# Shaping a Helical Minibinder Against a Bacterial Acylphosphatase

The target was a bacterial acylphosphatase with this sequence: MNARAVREYALIEGEVQGVGFRWFVRSCALRFSLTGWVRNRCDGAVELEAQGEPAALEAFFELVREGPRFAEVRSLTRRRVGIESGYHFEIVF

The starting design was a minibinder of 85 residues: HETPEERAERERREFAQEKEAFKDMAGDLLRAIRAGASRRRLMRIYLALVDVTEKMASYSLSPAERRTLDAFRATAARLKRLIDQ

Computed backbone of the complex, before any changes:
Amino acid sequence: MNARAVREYALIEGEVQGVGFRWFVRSCALRFSLTGWVRNRCDGAVELEAQGEPAALEAFFELVREGPRFAEVRSLTRRRVGIESGYHFEIVF
Amino acid sequence: HETPEERAERERREFAQEKEAFKDMAGDLLRAIRAGASRRRLMRIYLALVDVTEKMASYSLSPAERRTLDAFRATAARLKRLIDQ
Repeated sequence: MNARAVREYALIEGEVQGVGFRWFVRSCALRFSLTGWVRNRCDGAVELEAQGEPAALEAFFELVREGPRFAEVRSLTRRRVGIESGYHFEIVF
Repeated sequence: HETPEERAERERREFAQEKEAFKDMAGDLLRAIRAGASRRRLMRIYLALVDVTEKMASYSLSPAERRTLDAFRATAARLKRLIDQ
């Protein structure tokens, strides 16, 4: 039931580019049926928006905080943003 | 409980994802080499790239997928030589 869906923006800092982080995020988002996007920033961070059930988002961020094998997540910040229509989770290049 | 058919479809999908990740990460490594990044950063990206090829190798591969993996391993080896220059 999607009546309680929420959407969050997150900024992820650390050793997070070049190590498959965006692909890891998309895989996690698909597992939890989240919609949104993820991209590299020019300053070396990774940023994303993810939308879905609140409990699914918490589980998703637990995995994102761990990151893929060769990543080092030094900071993960989150804030609520407005709901958007959409059916996919995409990597933006 | 995953059926054999569901497993095969999942493996094809996951191999395709790893293929795209490899291409992106190999490009990142080459750009980092040209930019003069530290050996520590270059090796971190390189090891992540090798890990992708290990994941690809873990599936039951078609002949086309085997050829892709072999090419990607060769690419990773070439990039490692550039790091060591």

The site on the target comprised a loop from Gln17 to Gly20, a helix bearing Arg22, Trp23 and Arg26, and a second loop containing Arg69 and Phe70, together with Glu15, Asn40, Glu72 and Phe93. The binder's first helix lay against the target's helix and the Gln17 loop, while its second helix spanned both loops.

All structures and outcomes here were computed, and none has been confirmed by experiment. Each variant was made from the best design so far, and every change refers to a binder residue.

## Variant 1: A21I, D28R and D51E

In the binder's first helix, Ala21 rested on target Trp23 and Asp28 on target Gly18. In the second, Asp51 formed a salt bridge with target Arg69 and touched Phe70. The predicted effect of A21I, D28R and D51E was a large decrease in binding.

No reliable complex emerged, so there were no new contacts to inspect. An arginine may have been unwelcome at a site already rich in arginines, but the three changes could not be judged separately.

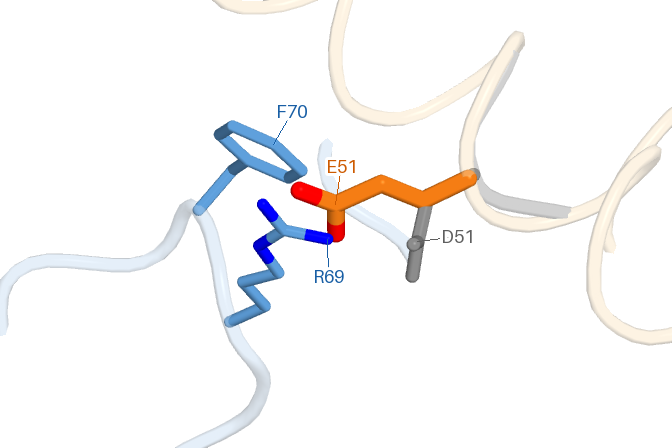
D51E, laid onto the earlier design's pose, with the old side chain gray, the new one orange, and target Arg69 and Phe70 blue. Each close-up shows one of several predicted models, with close polar atoms joined by dashes; the description keeps to bonds found in a majority of the models.

## Variant 2: D28A

D28A removed the carboxylate from the aspartate beside target Gly18. This presumably made the binder far inferior to the starting design in binding the target.

Again the binder could not be placed with confidence. The modest contact with Gly18 hardly explained so large an effect, which suggested that the negative charge mattered, perhaps by complementing nearby target Arg22.

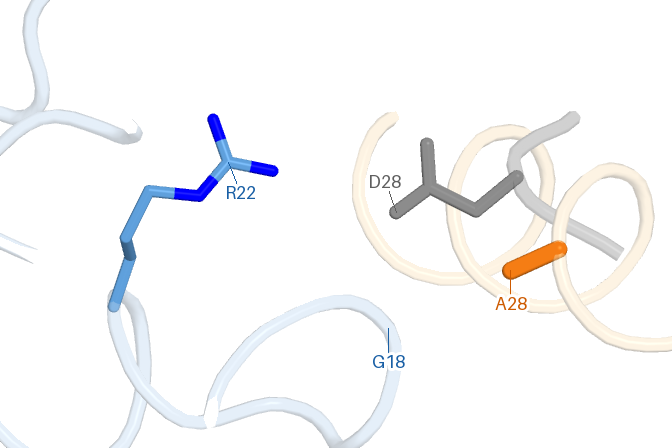
D28A beside target Gly18 and Arg22.

## Variant 3: R44H

Arg44, in the binder's second helix, lay against target Glu15 and Val19, hydrogen-bonded to the Phe70 backbone and paired with Glu72. Modelling suggested that R44H severely hindered recognition of the target.

His44 touched only Phe70. Binder Arg40 took up salt bridges with target Glu15 and Glu72, but binder Gln17 lost its hold on target Trp23 and Arg26, and binder Asp51 left Phe70. Histidine, shorter and mostly uncharged, probably could not reproduce the arginine's polar contacts.

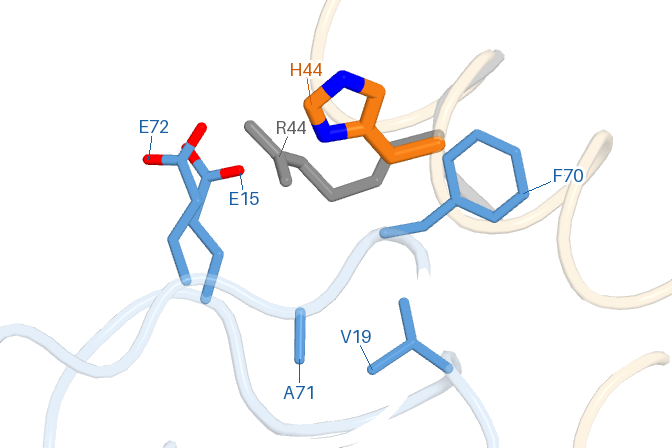
R44H among target Glu15, Val19, Phe70, Ala71 and Glu72.

## Variant 4: A21Q and I45Y

A21Q lengthened the side chain facing target Trp23, and I45Y replaced a second-helix isoleucine that touched target Gly18. Once both changes were made, the binder was expected to grip the target more tightly than the starting design did.

Gln21 stayed against Trp23. Tyr45 kept the Gly18 contact, reached target Gln17 and hydrogen-bonded to its backbone, while the binder's own Gln17 lost its hydrogen bond to target Arg26. Either larger side chain might have filled the interface better. Both were carried forward.

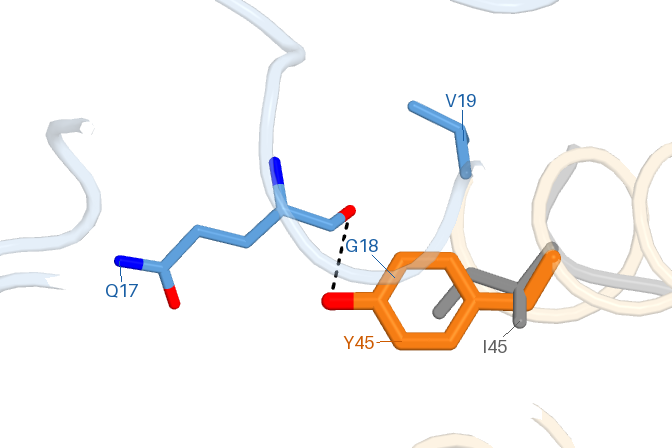
I45Y beside target Gln17, Gly18 and Val19.

## Variant 5: Q21A, Y45Q and L47R

Q21A restored alanine opposite target Trp23, Y45Q replaced the tyrosine on target Gln17 and Gly18, and L47R altered a second-helix leucine resting on target Phe70. With these in place, the binder roughly matched the best design so far in predicted binding.

Ala21 and Arg47 kept their predecessors' partners, whereas Gln45 touched only Gly18. The changes may each have been harmless, or a gain may have cancelled a loss. The variant was not adopted.

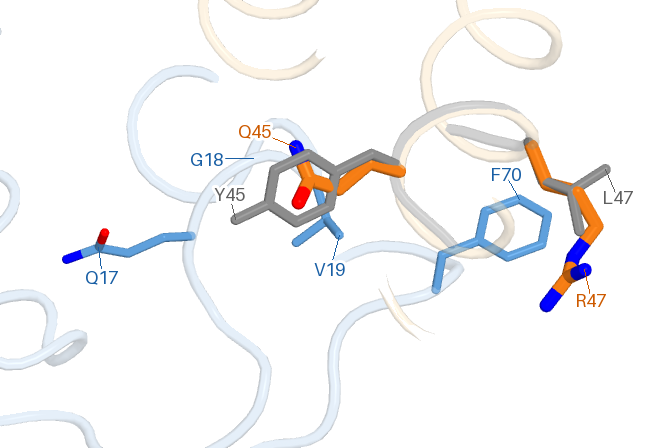
Y45Q and L47R with target Gln17, Gly18, Val19 and Phe70.

## Variant 6: E20F and L47F

Binder Glu20, in the first helix, lay against target Trp23, and binder Leu47 against target Phe70. E20F and L47F set an aromatic ring opposite each. The computed result was a decrease in binding.

The phenylalanines touched the same target residues and found no others, so the contacts did not explain the loss. Pairing rings with rings brought no automatic advantage.

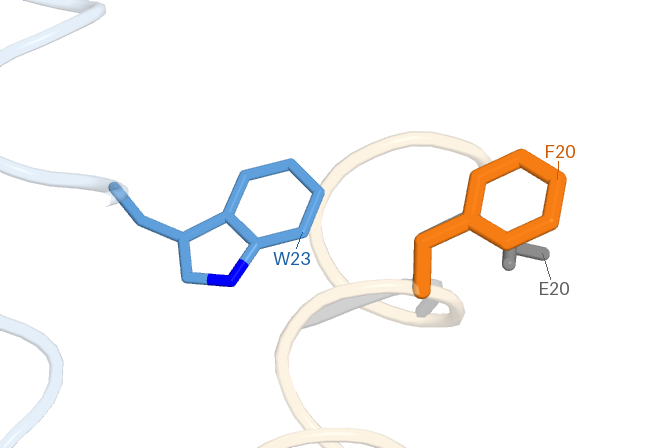
E20F opposite target Trp23.

## Variant 7: D24I

Asp24, in the binder's first helix, formed a salt bridge with target Arg22, hydrogen-bonded to Trp23, and nestled against Trp23 and Phe93. D24I was predicted to make the binder inferior to the best design so far.

Ile24 still touched both aromatic residues, but the salt bridge and hydrogen bond disappeared, and binder Glu20 came away from Trp23. The aspartate's value apparently lay in polar interactions that a hydrocarbon side chain could not supply.

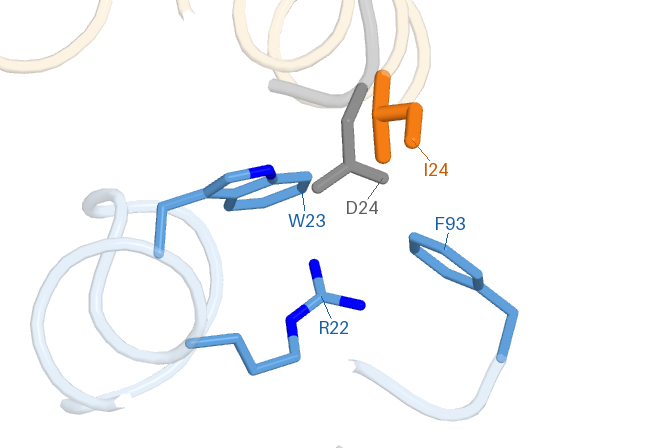
D24I among target Arg22, Trp23 and Phe93.

## Variant 8: M43E and L47R

M43E and L47R introduced charges into the binder's second helix, where Met43 had no lasting contact with the target and Leu47 touched target Phe70. The model suggested that the pair left recognition essentially unaffected.

Glu43 likewise found no steady partner, and Arg47 lay against Phe70. The aliphatic stretch of arginine can stand in for leucine, which may explain the tolerance. Neither change was retained.

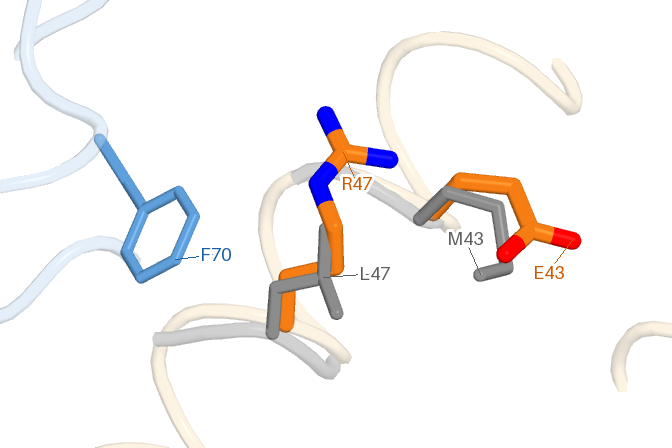
L47R and M43E with target Phe70.

## Variant 9: D51E

D51E added a methylene group to the acid that paired with target Arg69 and touched Phe70. The binder was then expected to hold the target about as tightly as the best design so far.

Glu51 preserved both interactions and also lay along Arg69. That flexible target side chain could probably accommodate an acid of either length. Variant 4 remained the best design so far.

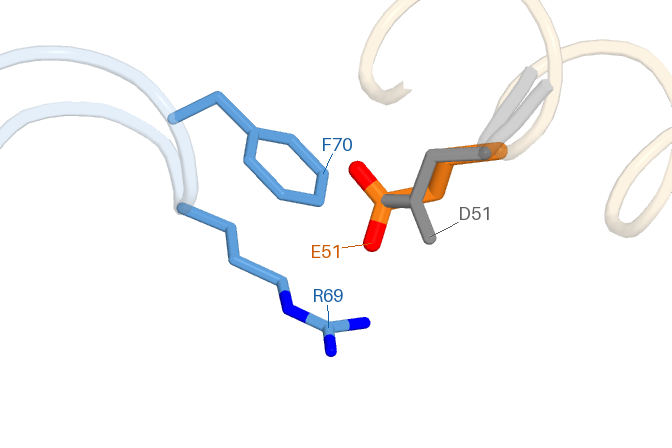
D51E beside target Arg69 and Phe70.

## Variant 10: Y45Q

Binder Tyr45 covered target Gln17 and Gly18 and hydrogen-bonded to the backbone of the former. With Y45Q alone in place, the binder outperformed the best design so far in the prediction, and the change was kept.

Gln45 touched only Gly18, so the contacts did not account for the gain. Perhaps a slimmer side chain fitted the loop more easily. Since variant 5 had included Y45Q without benefit, and L47R had seemed harmless in variant 8, the result also hinted that glutamine served better than alanine at binder position 21.

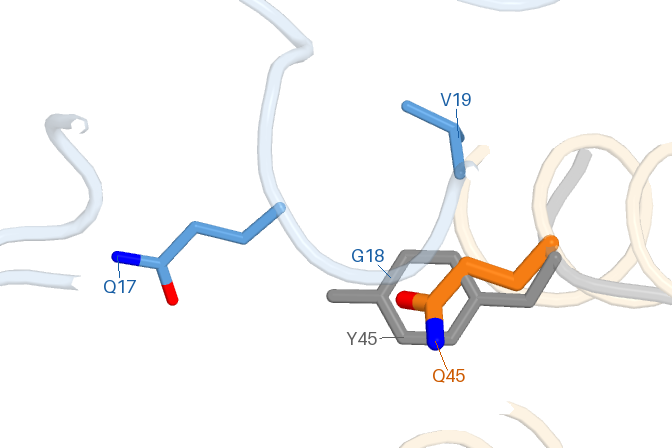
Y45Q beside target Gln17, Gly18 and Val19.

## Variant 11: E20R, M25R and R41Y

In the binder's first helix, Glu20 touched target Trp23, and Met25 covered target Val19 and Gly20. In the second, Arg41 paired with target Glu15. For E20R, M25R and R41Y together, predicted binding fell sharply.

The calculation settled on no trustworthy arrangement. Burying a charge against Val19, adding arginines near the target's basic helix, and removing the partner of Glu15 were all plausible causes, and none was isolated.

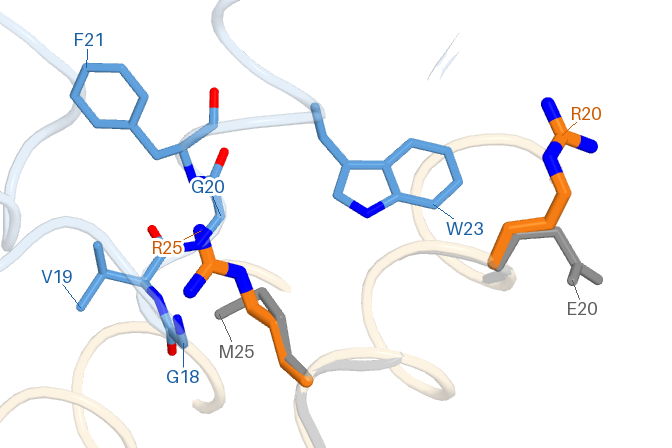
M25R and E20R, laid onto the earlier design's pose, with target Gly18, Val19, Gly20, Phe21 and Trp23.

## Variant 12: L47W

L47W exchanged the leucine on target Phe70 for tryptophan. In modelled binding, this left the variant inferior to the best design so far.

Trp47 still touched Phe70, and the contacts revealed no cause. Taken with variants 6 and 8, the result suggested that this position accepted flexible chains more readily than bulky rings.

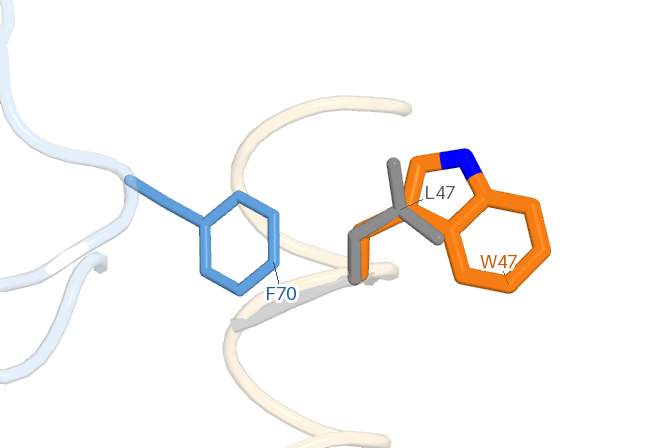
L47W opposite target Phe70.

## Variant 13: D28E, Q45M and D51E

By this stage binder Asp28 formed a salt bridge with target Arg22. Binder Gln45 touched target Gly18, and binder Asp51 engaged target Arg69 and Phe70. Modelling suggested that D28E, Q45M and D51E together enhanced recognition, and all three were carried forward.

Glu28 kept the salt bridge, rested on Gly18 and hydrogen-bonded to target Asn40. Met45 and Glu51 retained the earlier partners, while binder Arg44 lost its packing against target Glu15, Val19 and Phe70. The longer reach of Glu28 offered a likely explanation, although nonpolar Met45 may also have helped. D51E alone had earlier made little difference.

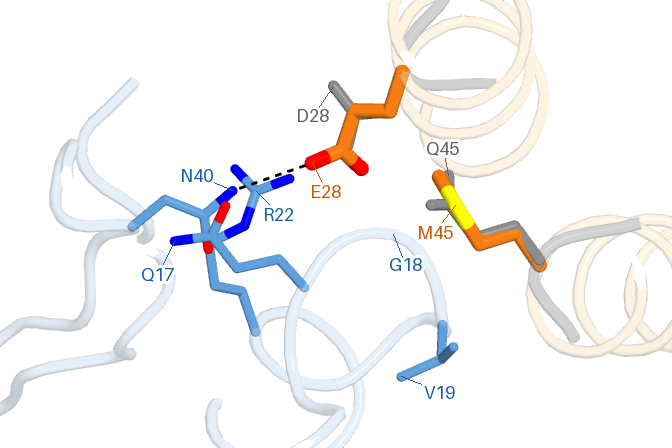
D28E and Q45M with target Gln17, Gly18, Val19, Arg22 and Asn40.

## Variant 14: Q21E and M45Q

Q21E put a charge on the side chain touching target Trp23, and M45Q returned glutamine to the position over target Gly18. After these changes, the binder was expected to grip more loosely than the best design so far.

Both positions kept their partners. Binder Glu28 even gained a hydrogen bond to the Gly18 backbone, and binder Arg44 touched target Glu15 again. The loss may have reflected the cost of stripping water from more polar side chains, at either position or both.

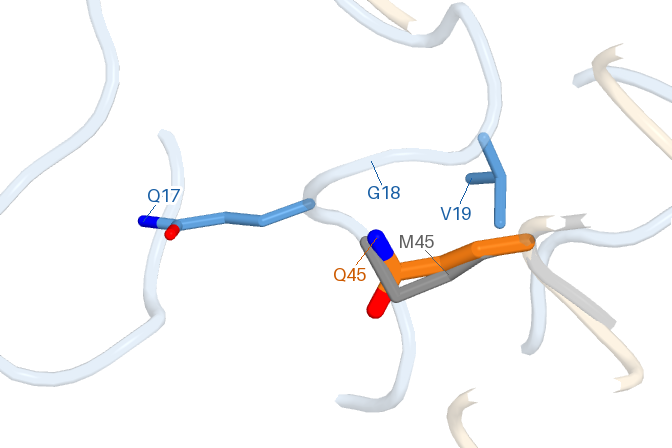
M45Q beside target Gln17, Gly18 and Val19.

## Variant 15: D24Q, E28S and A48F

D24Q and E28S neutralized the acids paired with target Arg22. The first also engaged target Trp23 and Phe93, and the second Gly18 and Asn40. A48F enlarged a second-helix alanine tucked against target Val19 and Phe70. With all three in place, the binder was predicted to underperform the best design so far by a wide margin.

No dependable binding mode was found. Losing the acids was probably costly, as in variants 2 and 7, and the phenylalanine may have lacked room.

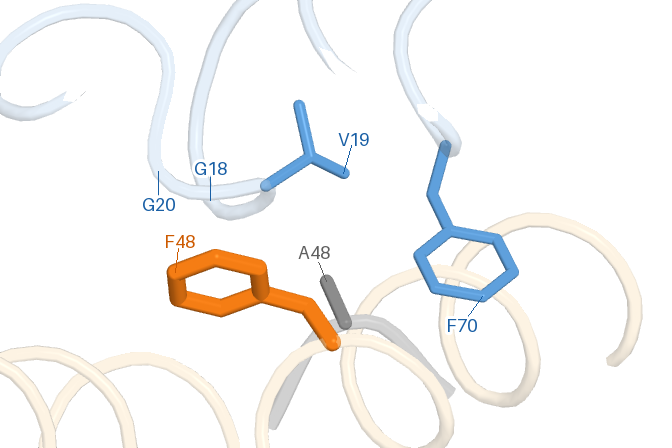
A48F among target Gly18, Val19, Gly20 and Phe70.

## Variant 16: E20L and M45Y

E20L replaced the glutamate on target Trp23, and M45Y the methionine on target Gly18. The predicted effect on binding was a decrease.

Leu20 stayed on Trp23, while Tyr45 again touched target Gln17 and Gly18 and made its backbone hydrogen bond. The result agreed with variant 10, where tyrosine fared worse than a slimmer residue despite that bond, but the loss of binder Glu20 could also have been responsible.

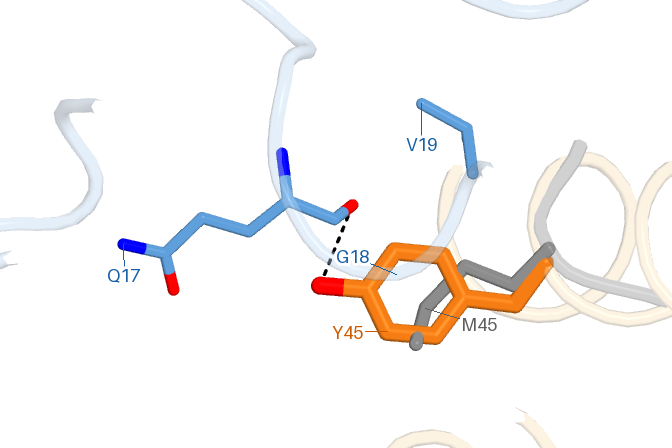
M45Y beside target Gln17, Gly18 and Val19.

## Variant 17: Q21F

Q21F substituted phenylalanine for the glutamine lying against target Trp23. The model suggested that this greatly hindered recognition.

Binder Phe21 still touched Trp23, but binder Asp24 lost its hydrogen bond to that residue. Elsewhere on the binder, Met25 reached target Gly18, Glu28 bonded to the Gly18 backbone, and Arg40 paired with target Glu15. The rigid ring may have disturbed the fit around Trp23 by more than these additions could repay.

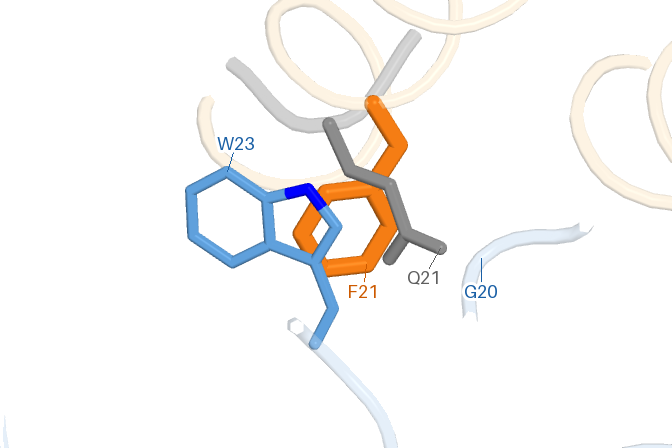
Q21F beside target Gly20 and Trp23.

## The final design

Variant 13 was the best overall. It differed from the start by A21Q, D28E, I45M and D51E, had a confidently modelled interface, and was predicted to bind far better.

Its sequence was: HETPEERAERERREFAQEKEQFKDMAGELLRAIRAGASRRRLMRMYLALVEVTEKMASYSLSPAERRTLDAFRATAARLKRLIDQ

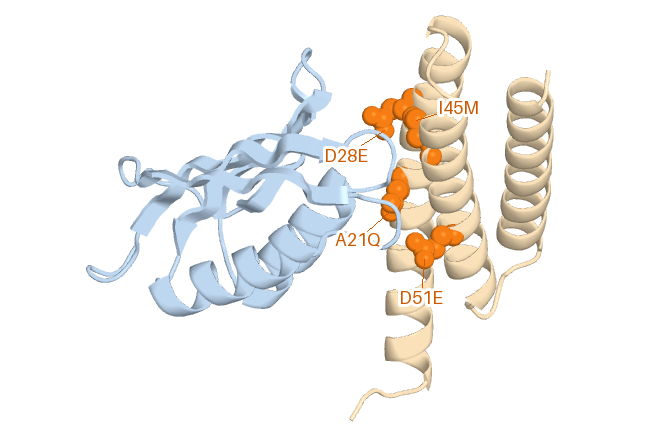
The whole final complex, with the target pale blue, the binder pale orange, and the side chains that differ from the start as orange spheres.

## What the target wants from a binder

The predictions favored complementary charges around a closely fitted nonpolar patch. Single changes pointed to binder positions 24, 28 and 44 as carrying the interface. Acids at 24 and 28 shared target Arg22, with Asp24 also bonding to target Trp23 and Glu28 to target Asn40. Arginine at 44 engaged target Glu72 and the Phe70 backbone. Binder Arg41 paired with target Glu15, and either acid at binder position 51 suited target Arg69.

For packing, the predictions favored slender or small binder side chains: glutamine at 21 against target Trp23, methionine at 45 over target Gly18, and leucine at 47 on target Phe70, where arginine also seemed tolerated. The case for Met45 rested on combined changes, as did that for keeping binder Glu20 on Trp23 and binder Met25 and Ala48 on target Val19.

The predictions argued against removing the acids at binder positions 24 and 28, exchanging Arg44 for histidine, or placing large rings at 21 and 47. Added contacts alone were a poor guide, since several variants gained them and still fell in predicted binding.